# PadR family transcriptional regulator: minibinder edits

Target: PadR family transcriptional regulator, from PVC group

Target sequence: MAKTDLLQGTLDMLILKSLQLEPMHGFGISVRIRQISSEVLRVEQGSLYPALYRLEEQGWITSDWGISENNRKAKFYEITKLGRKQLERETANWARLSLAINTVLGAKLEDLG

Starting binder: EIIFSFKELMSLLYNMMNNLGEAFEGVKSKKEKEKLKEEFKSKLKDMRKMAPHLPEKEKKKLEDFMDEFEFDFLDALDSMEDDDD

Computed backbone of the complex, before any changes:
Amino acid sequence: MAKTDLLQGTLDMLILKSLQLEPMHGFGISVRIRQISSEVLRVEQGSLYPALYRLEEQGWITSDWGISENNRKAKFYEITKLGRKQLERETANWARLSLAINTVLGAKLEDLG
Amino acid sequence: EIIFSFKELMSLLYNMMNNLGEAFEGVKSKKEKEKLKEEFKSKLKDMRKMAPHLPEKEKKKLEDFMDEFEFDFLDALDSMEDDDD
Repeated sequence: MAKTDLLQGTLDMLILKSLQLEPMHGFGISVRIRQISSEVLRVEQGSLYPALYRLEEQGWITSDWGISENNRKAKFYEITKLGRKQLERETANWARLSLAINTVLGAKLEDLG
Repeated sequence: EIIFSFKELMSLLYNMMNNLGEAFEGVKSKKEKEKLKEEFKSKLKDMRKMAPHLPEKEKKKLEDFMDEFEFDFLDALDSMEDDDD
């Protein structure tokens, strides 16, 4: 089966939101997004890890090596203060974009006026 | 003798991550878990053999990604409930 398509440009805010709830290692972030969305959103690992690197370069998340509950080395990510501000901006932008898109999708020929 | 660019190796790594992530979602038994773990280790070993010719900075970046994913994937597998049957 083809993977669930994420709308382009939404991954970063989903990661930031997941980490706002609780710090987590990379694979756990993808699981959390899937669970919260009731299995609708699926994040590919090959998209997730590059996004984590990019978000850390921006200073929106930080990482540190720690020990998982299975006594295994794991890299845990945590949202920063700047990341929380970025999440607020991304959320507001999504609200405007989704409203605009729905307006276009609801347009009728008479609206071209 | 096979020479891959950094971009090609990163692309192969991302594709491997995607394939293993899909396989992970299908795991339901301890036997399937151990098979996937062994397949993963084998694929990762092969990937590490493709990196030695890279400039040191790029080689380190590729190895860091592989290490992070390896630990995460193995931890996720260990956290799974499975059926010993």

Every structure and binding outcome on this page is computed; none of these binders has been made or tested in a lab.

## 1. E to L at position 68

The first mutant makes one edit, E to L at position 68 in the binder's helix 3. As a result of E68L, predicted affinity decreases, and the starting design stays the current lead. In that design, binder E68 lies against Y49, K75 and Y77 of the target and hydrogen-bonds to Y77. The model is not confident about how the mutant sits, so its new contacts can't be read. A likely reason for the drop is that leucine can neither hydrogen-bond to Y77 nor offer a negative charge near K75.

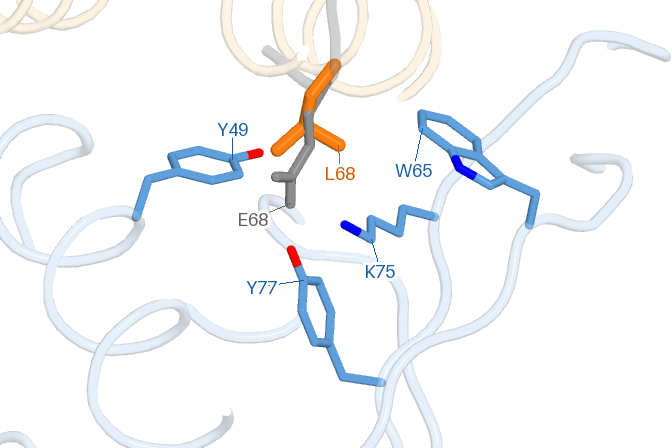
Close-up of E68L with target residues Y49, W65, K75 and Y77; the old side chain is gray, the new one orange and the target's residues blue. Dashes in these pictures mark polar contacts in a single prediction; only those that persist from model to model count as bonds in the text.

## 2. F to Y at position 24

This mutant changes F to Y at position 24, in helix 1 of the binder. F24Y vs. the current lead: predicted equivalent, so the edit is not carried forward. Binder F24 packs against F27, on a target helix, and Y24 does the same. The two side chains differ only by a hydroxyl, and the ring that meets F27 is kept, which probably explains the tie.

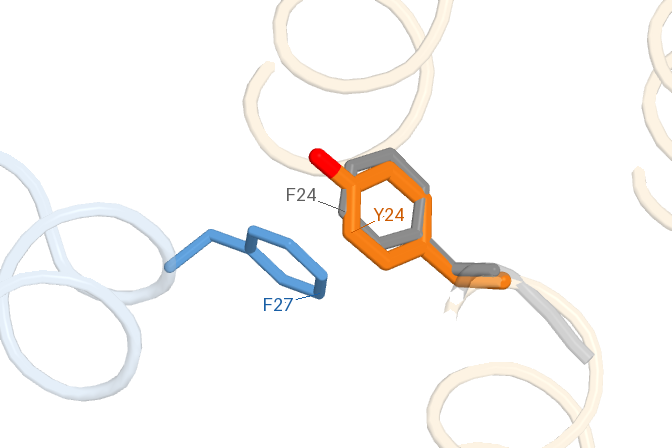
Close-up of F24Y beside target residue F27.

## 3. N to R at position 18

Here N becomes R at position 18, in helix 1. If N18R is tested, it should come out level with the current lead, which stays as it is. Binder N18 hydrogen-bonds to the side chain of target E44 and to the backbone of Q45 and G46. R18 gives up those bonds for a salt bridge with E44. Elsewhere, binder D64 gains a salt bridge with target K75, while M17, K61 and F69 each lose a packing contact. The new charge pairing plausibly pays for what is lost, but no more than that.

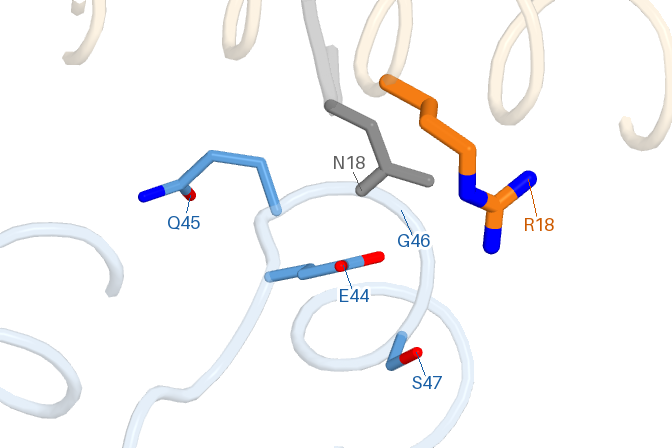
Close-up of N18R with target residues E44, Q45, G46 and S47.

## 4. E to N at position 25, D to N at position 78

Two edits come together: E to N at position 25 in helix 1, and D to N at position 78 in helix 3. As a result of E25N and D78N, predicted affinity decreases sharply, and the lead is unchanged. In the lead, E25 forms salt bridges with target R34 and R42, and D78 forms one with target R72. Asparagine is neutral, so neither position can keep its salt bridges, which probably accounts for much of the fall. The mutant's pose is not predicted with confidence, and the pair can't show which loss matters more.

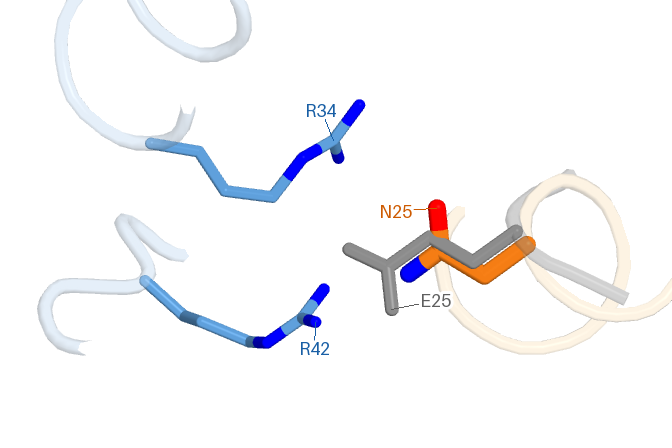
Close-up of E25N, laid onto the earlier design's pose, with target residues R34 and R42.

## 5. K to R at position 28, D to S at position 72

This mutant pairs K to R at position 28, in a loop, with D to S at position 72, in helix 3. K28R and D72S vs. the current lead: predicted far stronger, and both edits carry forward in a new lead. Position 28 has no steady contact with the target before or after. D72 bonds to the backbone of target G26 and F27 and to the side chain of Y49. S72 keeps the bond to the F27 backbone, drops the other two, and adds packing and a hydrogen bond at H25. Binder F24 also gains packing on V31, and E25 on R34.

The contacts point to position 72, where a small, neutral side chain may suit the spot better than a charged one. The edits are not separated, though, so the credit stays shared.

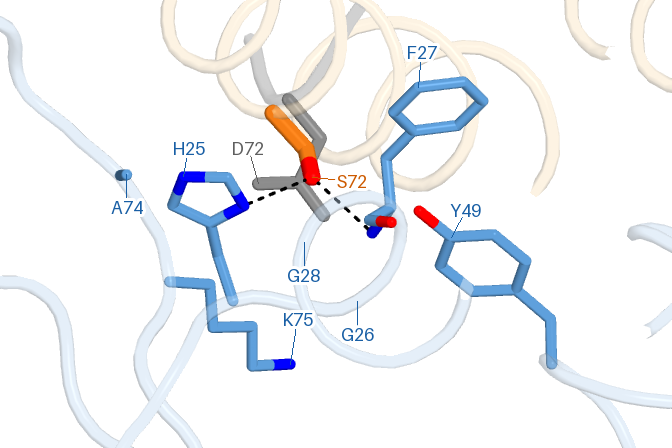
Close-up of D72S with target residues H25, G26, F27, G28, Y49, A74 and K75.

## 6. F to G at position 65, F to W at position 71

Both edits are in helix 3: F to G at position 65 and F to W at position 71. If F65G and F71W are tested together, the mutant should come out behind the current lead, which therefore stays. Binder F65 packs on target Y49 and Y53; G65 has no side chain and keeps only a trace of contact with Y53. W71 still covers W65 and K73, as F71 does, and reaches R72 as well. The emptied spot at 65 is the likelier cause, since 71 loses no contact, but the pair doesn't prove it.

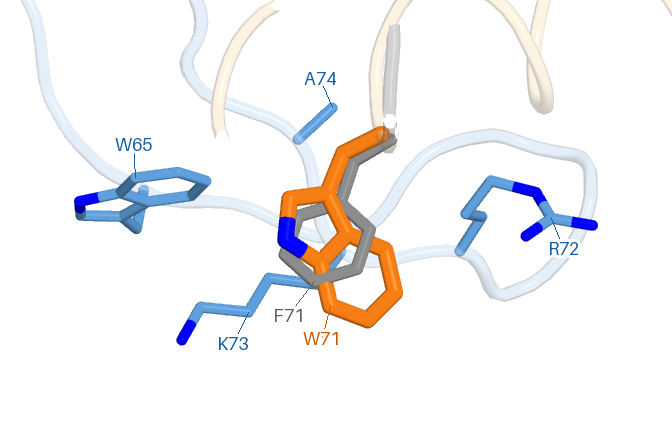
Close-up of F71W with target residues W65, R72, K73 and A74.

## 7. S to D at position 72, F to Y at position 73, L to K at position 74

Three neighbors in helix 3 change: S to D at position 72, F to Y at position 73 and L to K at position 74. As a result of S72D, F73Y and L74K, predicted affinity decreases by a large margin, and the lead keeps its S72, F73 and L74. D72 returns to the G26 backbone and Y49 and gives up H25. Y73 loses the steady packing that F73 has on target F27. K74 has little contact with R72, where L74 packs; two positive charges probably repel there. Binder Y14 and M17 also lose packing on the target helix at Q45 and G46. The three edits can't be told apart here.

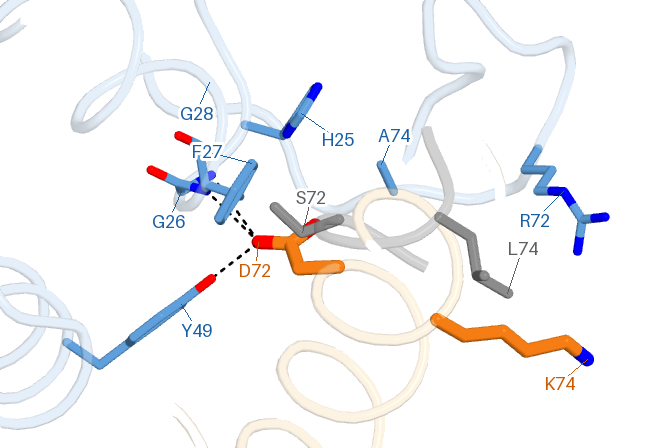
Close-up of S72D and L74K with target residues H25, G26, F27, G28, Y49, R72 and A74.

## 8. G to F at position 21, E to Q at position 25

In helix 1, G becomes F at position 21 and E becomes Q at position 25. G21F and E25Q vs. the current lead: predicted equivalent, and neither edit is kept. G21 only grazes target F27, while F21 packs on F27, S30, V31 and R34. Q25 still packs on R34 but, being neutral, loses the salt bridges to R34 and R42. Binder E22 picks up one with R34, while S72 loses its hydrogen bonds to H25 and the F27 backbone. Gains and losses may simply cancel.

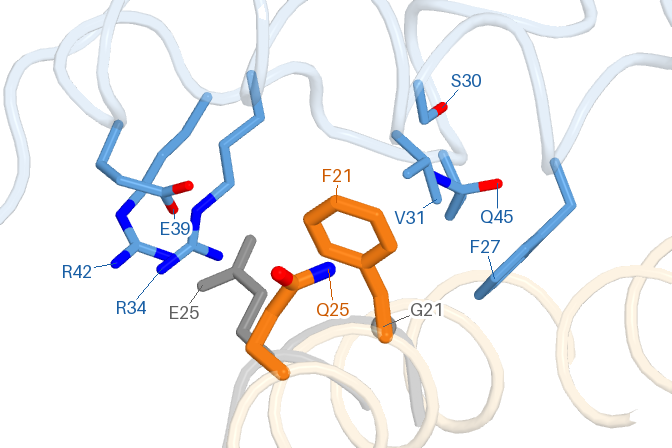
Close-up of G21F and E25Q with target residues F27, S30, V31, R34, E39, R42 and Q45.

## 9. F to Y at position 73

This mutant makes F to Y at position 73 on its own. If F73Y is tested, it should come out level with the current lead, which stays unchanged. Y73 packs on target F27 just as F73 does, and binder F69 gains packing on Q45. The aromatic ring is what the two residues share, and it seems to be enough. The tie also suggests that this edit alone does not explain the large predicted loss it was part of in trial 7.

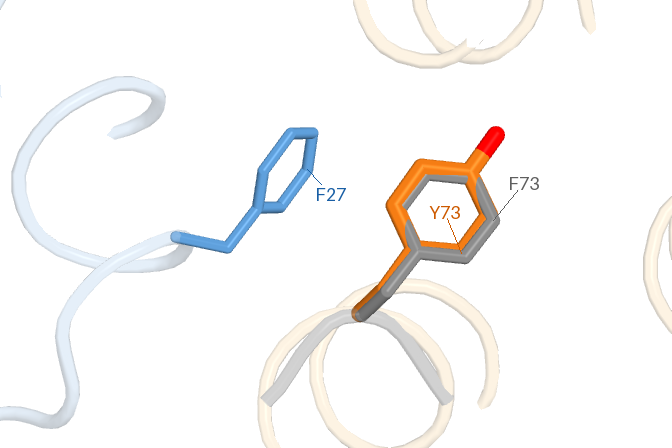
Close-up of F73Y beside target residue F27.

## 10. N to D at position 18, F to G at position 71, A to T at position 76

One edit falls in helix 1, N to D at position 18, and two in helix 3, F to G at position 71 and A to T at position 76. As a result of N18D, F71G and A76T, predicted affinity increases, and all three edits join the lead. D18 keeps the hydrogen bond to the Q45 backbone and packs on Q45 as well as E44, though its negative charge sits close to that of E44. G71 gives up the packing of F71 on W65 and K73. T76 stays packed on F27. Binder S72 also gains a bond to the G26 backbone.

The contacts don't clearly explain the gain, and no single edit can claim it. They do suggest that a large aromatic at 71 is dispensable.

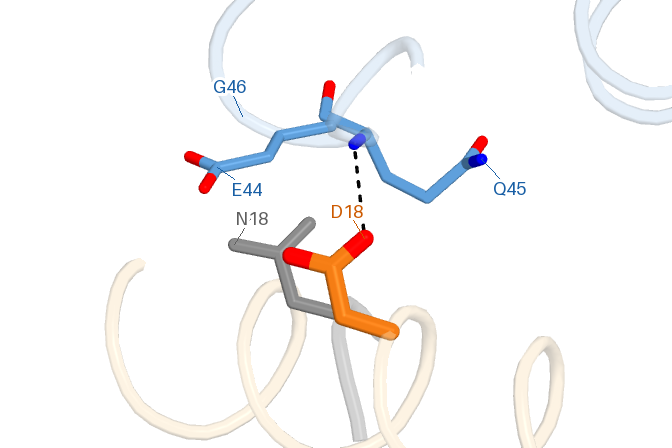
Close-up of N18D with target residues E44, Q45 and G46.

## 11. E to I at position 39

E becomes I at position 39, in helix 2. E39I vs. the current lead: predicted equivalent, so E39 stays. Neither side chain has a steady contact with the target, which fits the lack of any clear effect.

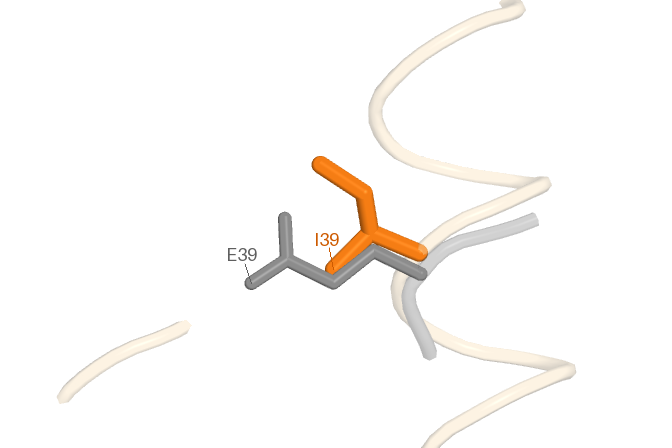
Close-up of E39I, with no target residue close enough to be drawn.

## 12. S to T at position 79

The edit is S to T at position 79, near the end of helix 3. If S79T is tested, it should come out level with the current lead, and S79 is kept. Both residues hydrogen-bond to target N70, and the hydroxyl they share probably explains the match. Around them, S72 gains packing on F27 and E68 loses a hydrogen bond to Y53.

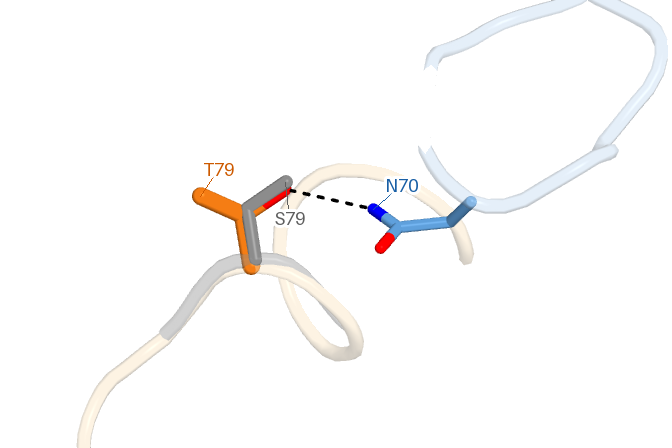
Close-up of S79T beside target residue N70.

## 13. G to A at position 21

G becomes A at position 21, in helix 1. As a result of G21A, predicted affinity increases, and A21 enters the lead. The glycine only grazes target F27; alanine's methyl group packs on it, and binder S72 gains packing on F27 too. A little added nonpolar surface is the likely reason. Alanine also tends to stabilize a helix better than glycine, which may help.

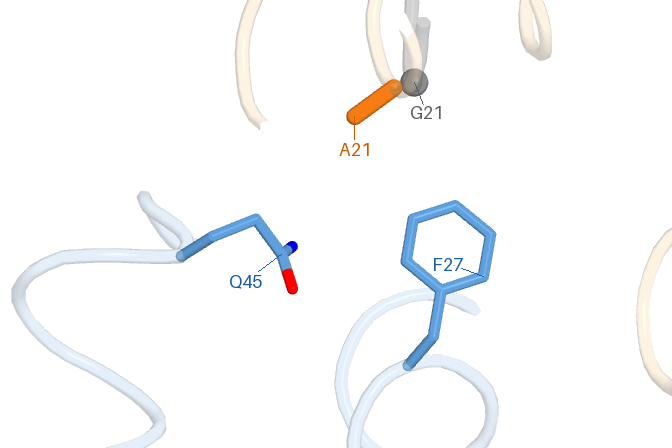
Close-up of G21A with target residues F27 and Q45.

## 14. F to Y at position 24

F to Y at position 24 returns, now on the updated lead. F24Y vs. the current lead: predicted equivalent, and F24 stays. Both rings pack on target F27 and V31. As in trial 2, the added hydroxyl appears to bring neither benefit nor harm.

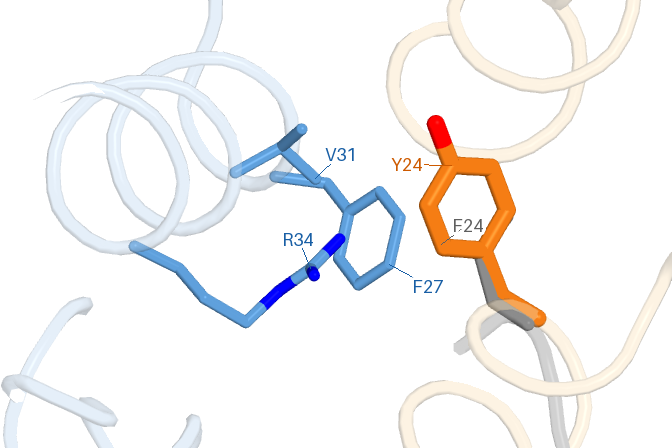
Close-up of F24Y with target residues F27, V31 and R34.

## 15. F to M at position 65

This mutant changes F to M at position 65, in helix 3. If F65M is tested, it should come out level with the current lead, so F65 remains. M65 keeps the packing on target Y49 but loses Y53, and binder E68 loses its hydrogen bond to Y53. Methionine is still large and nonpolar, which may be why the loss doesn't show.

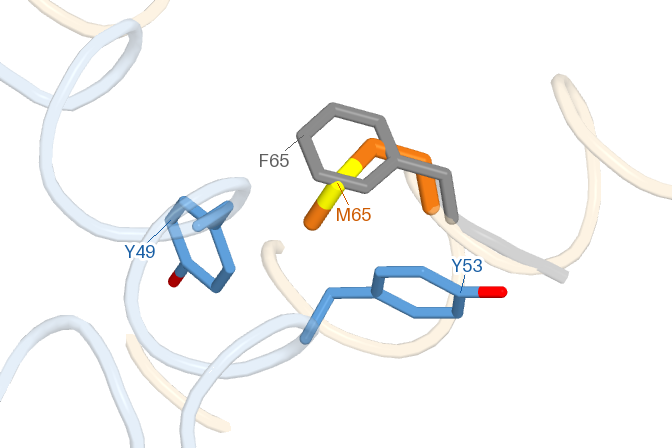
Close-up of F65M with target residues Y49 and Y53.

## 16. M to V at position 17, F to A at position 24, L to E at position 74

Three edits combine: M to V at position 17 and F to A at position 24, both in helix 1, and L to E at position 74 in helix 3. As a result of M17V, F24A and L74E, predicted affinity decreases, and none is kept. V17 trades Y49 for F27 while holding on to Q45. A24 loses all steady contact with F27 and V31. E74 gains a salt bridge with target R72, yet the mutant still falls behind. Lost nonpolar bulk, most visibly at 24, is a plausible cause, though the edits are not separated.

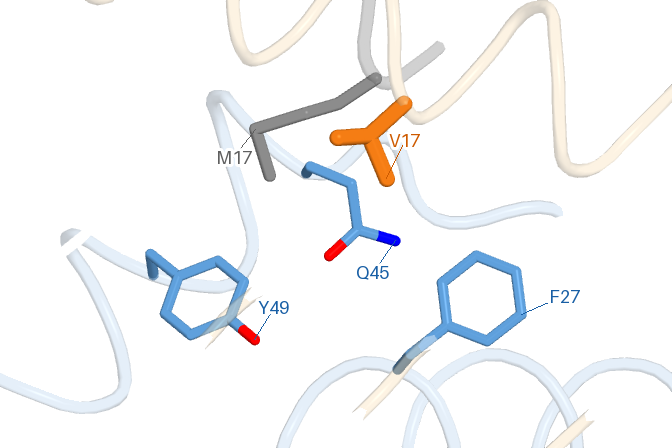
Close-up of M17V with target residues F27, Q45 and Y49.

## The best design

The best design overall is the lead set in trial 13. It carries D18, A21, R28, S72, G71 and T76, and its predicted binding is far stronger than the starting design's.

Final binder: EIIFSFKELMSLLYNMMDNLAEAFEGVRSKKEKEKLKEEFKSKLKDMRKMAPHLPEKEKKKLEDFMDEFEGSFLDTLDSMEDDDD

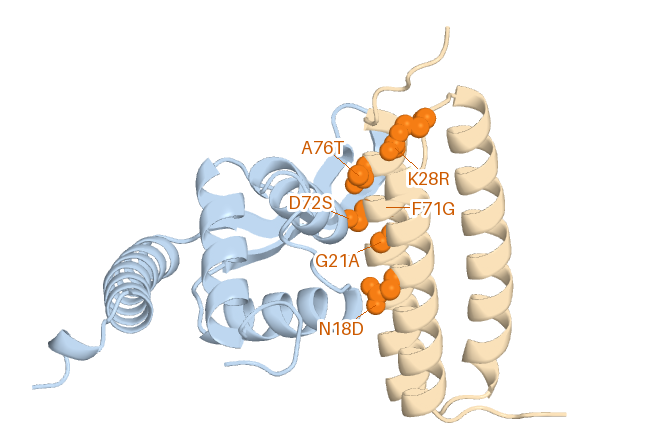
The whole final complex, with the target pale blue, the binder pale orange, and the side chains that differ from the start as orange spheres.

## What this target wants from a binder

The predictions favor two binder helices, 1 and 3, gripping a nonpolar patch ringed by charge. At its center is target F27, with V31, Y49 and Y53 nearby. Position 24 wants an aromatic ring, F or Y, and 73 accepts either. Position 65 wants a large nonpolar side chain, F or M. Position 21 favors a small nonpolar one: alanine does better than glycine, while phenylalanine only ties, in a mutant that also loses the charge at 25.

Around the patch, the target's arginines call for acids. E25 faces R34 and R42, and D78 faces R72; neutralizing both together is predicted to be very costly. E68 should stay, placed as it is by K75 and Y77. A hydroxyl at 79, from S or T, serves N70.

Position 72 seems to prefer serine to aspartate, though both comparisons include other edits. Position 18 tolerates N or R, and D appears in a stronger mutant, so its best residue is open. Position 71 doesn't need a large aromatic.

What to avoid is emptying the nonpolar positions, removing the acids that face arginines, or putting lysine at 74 beside R72, although that last point rests on a combined mutant.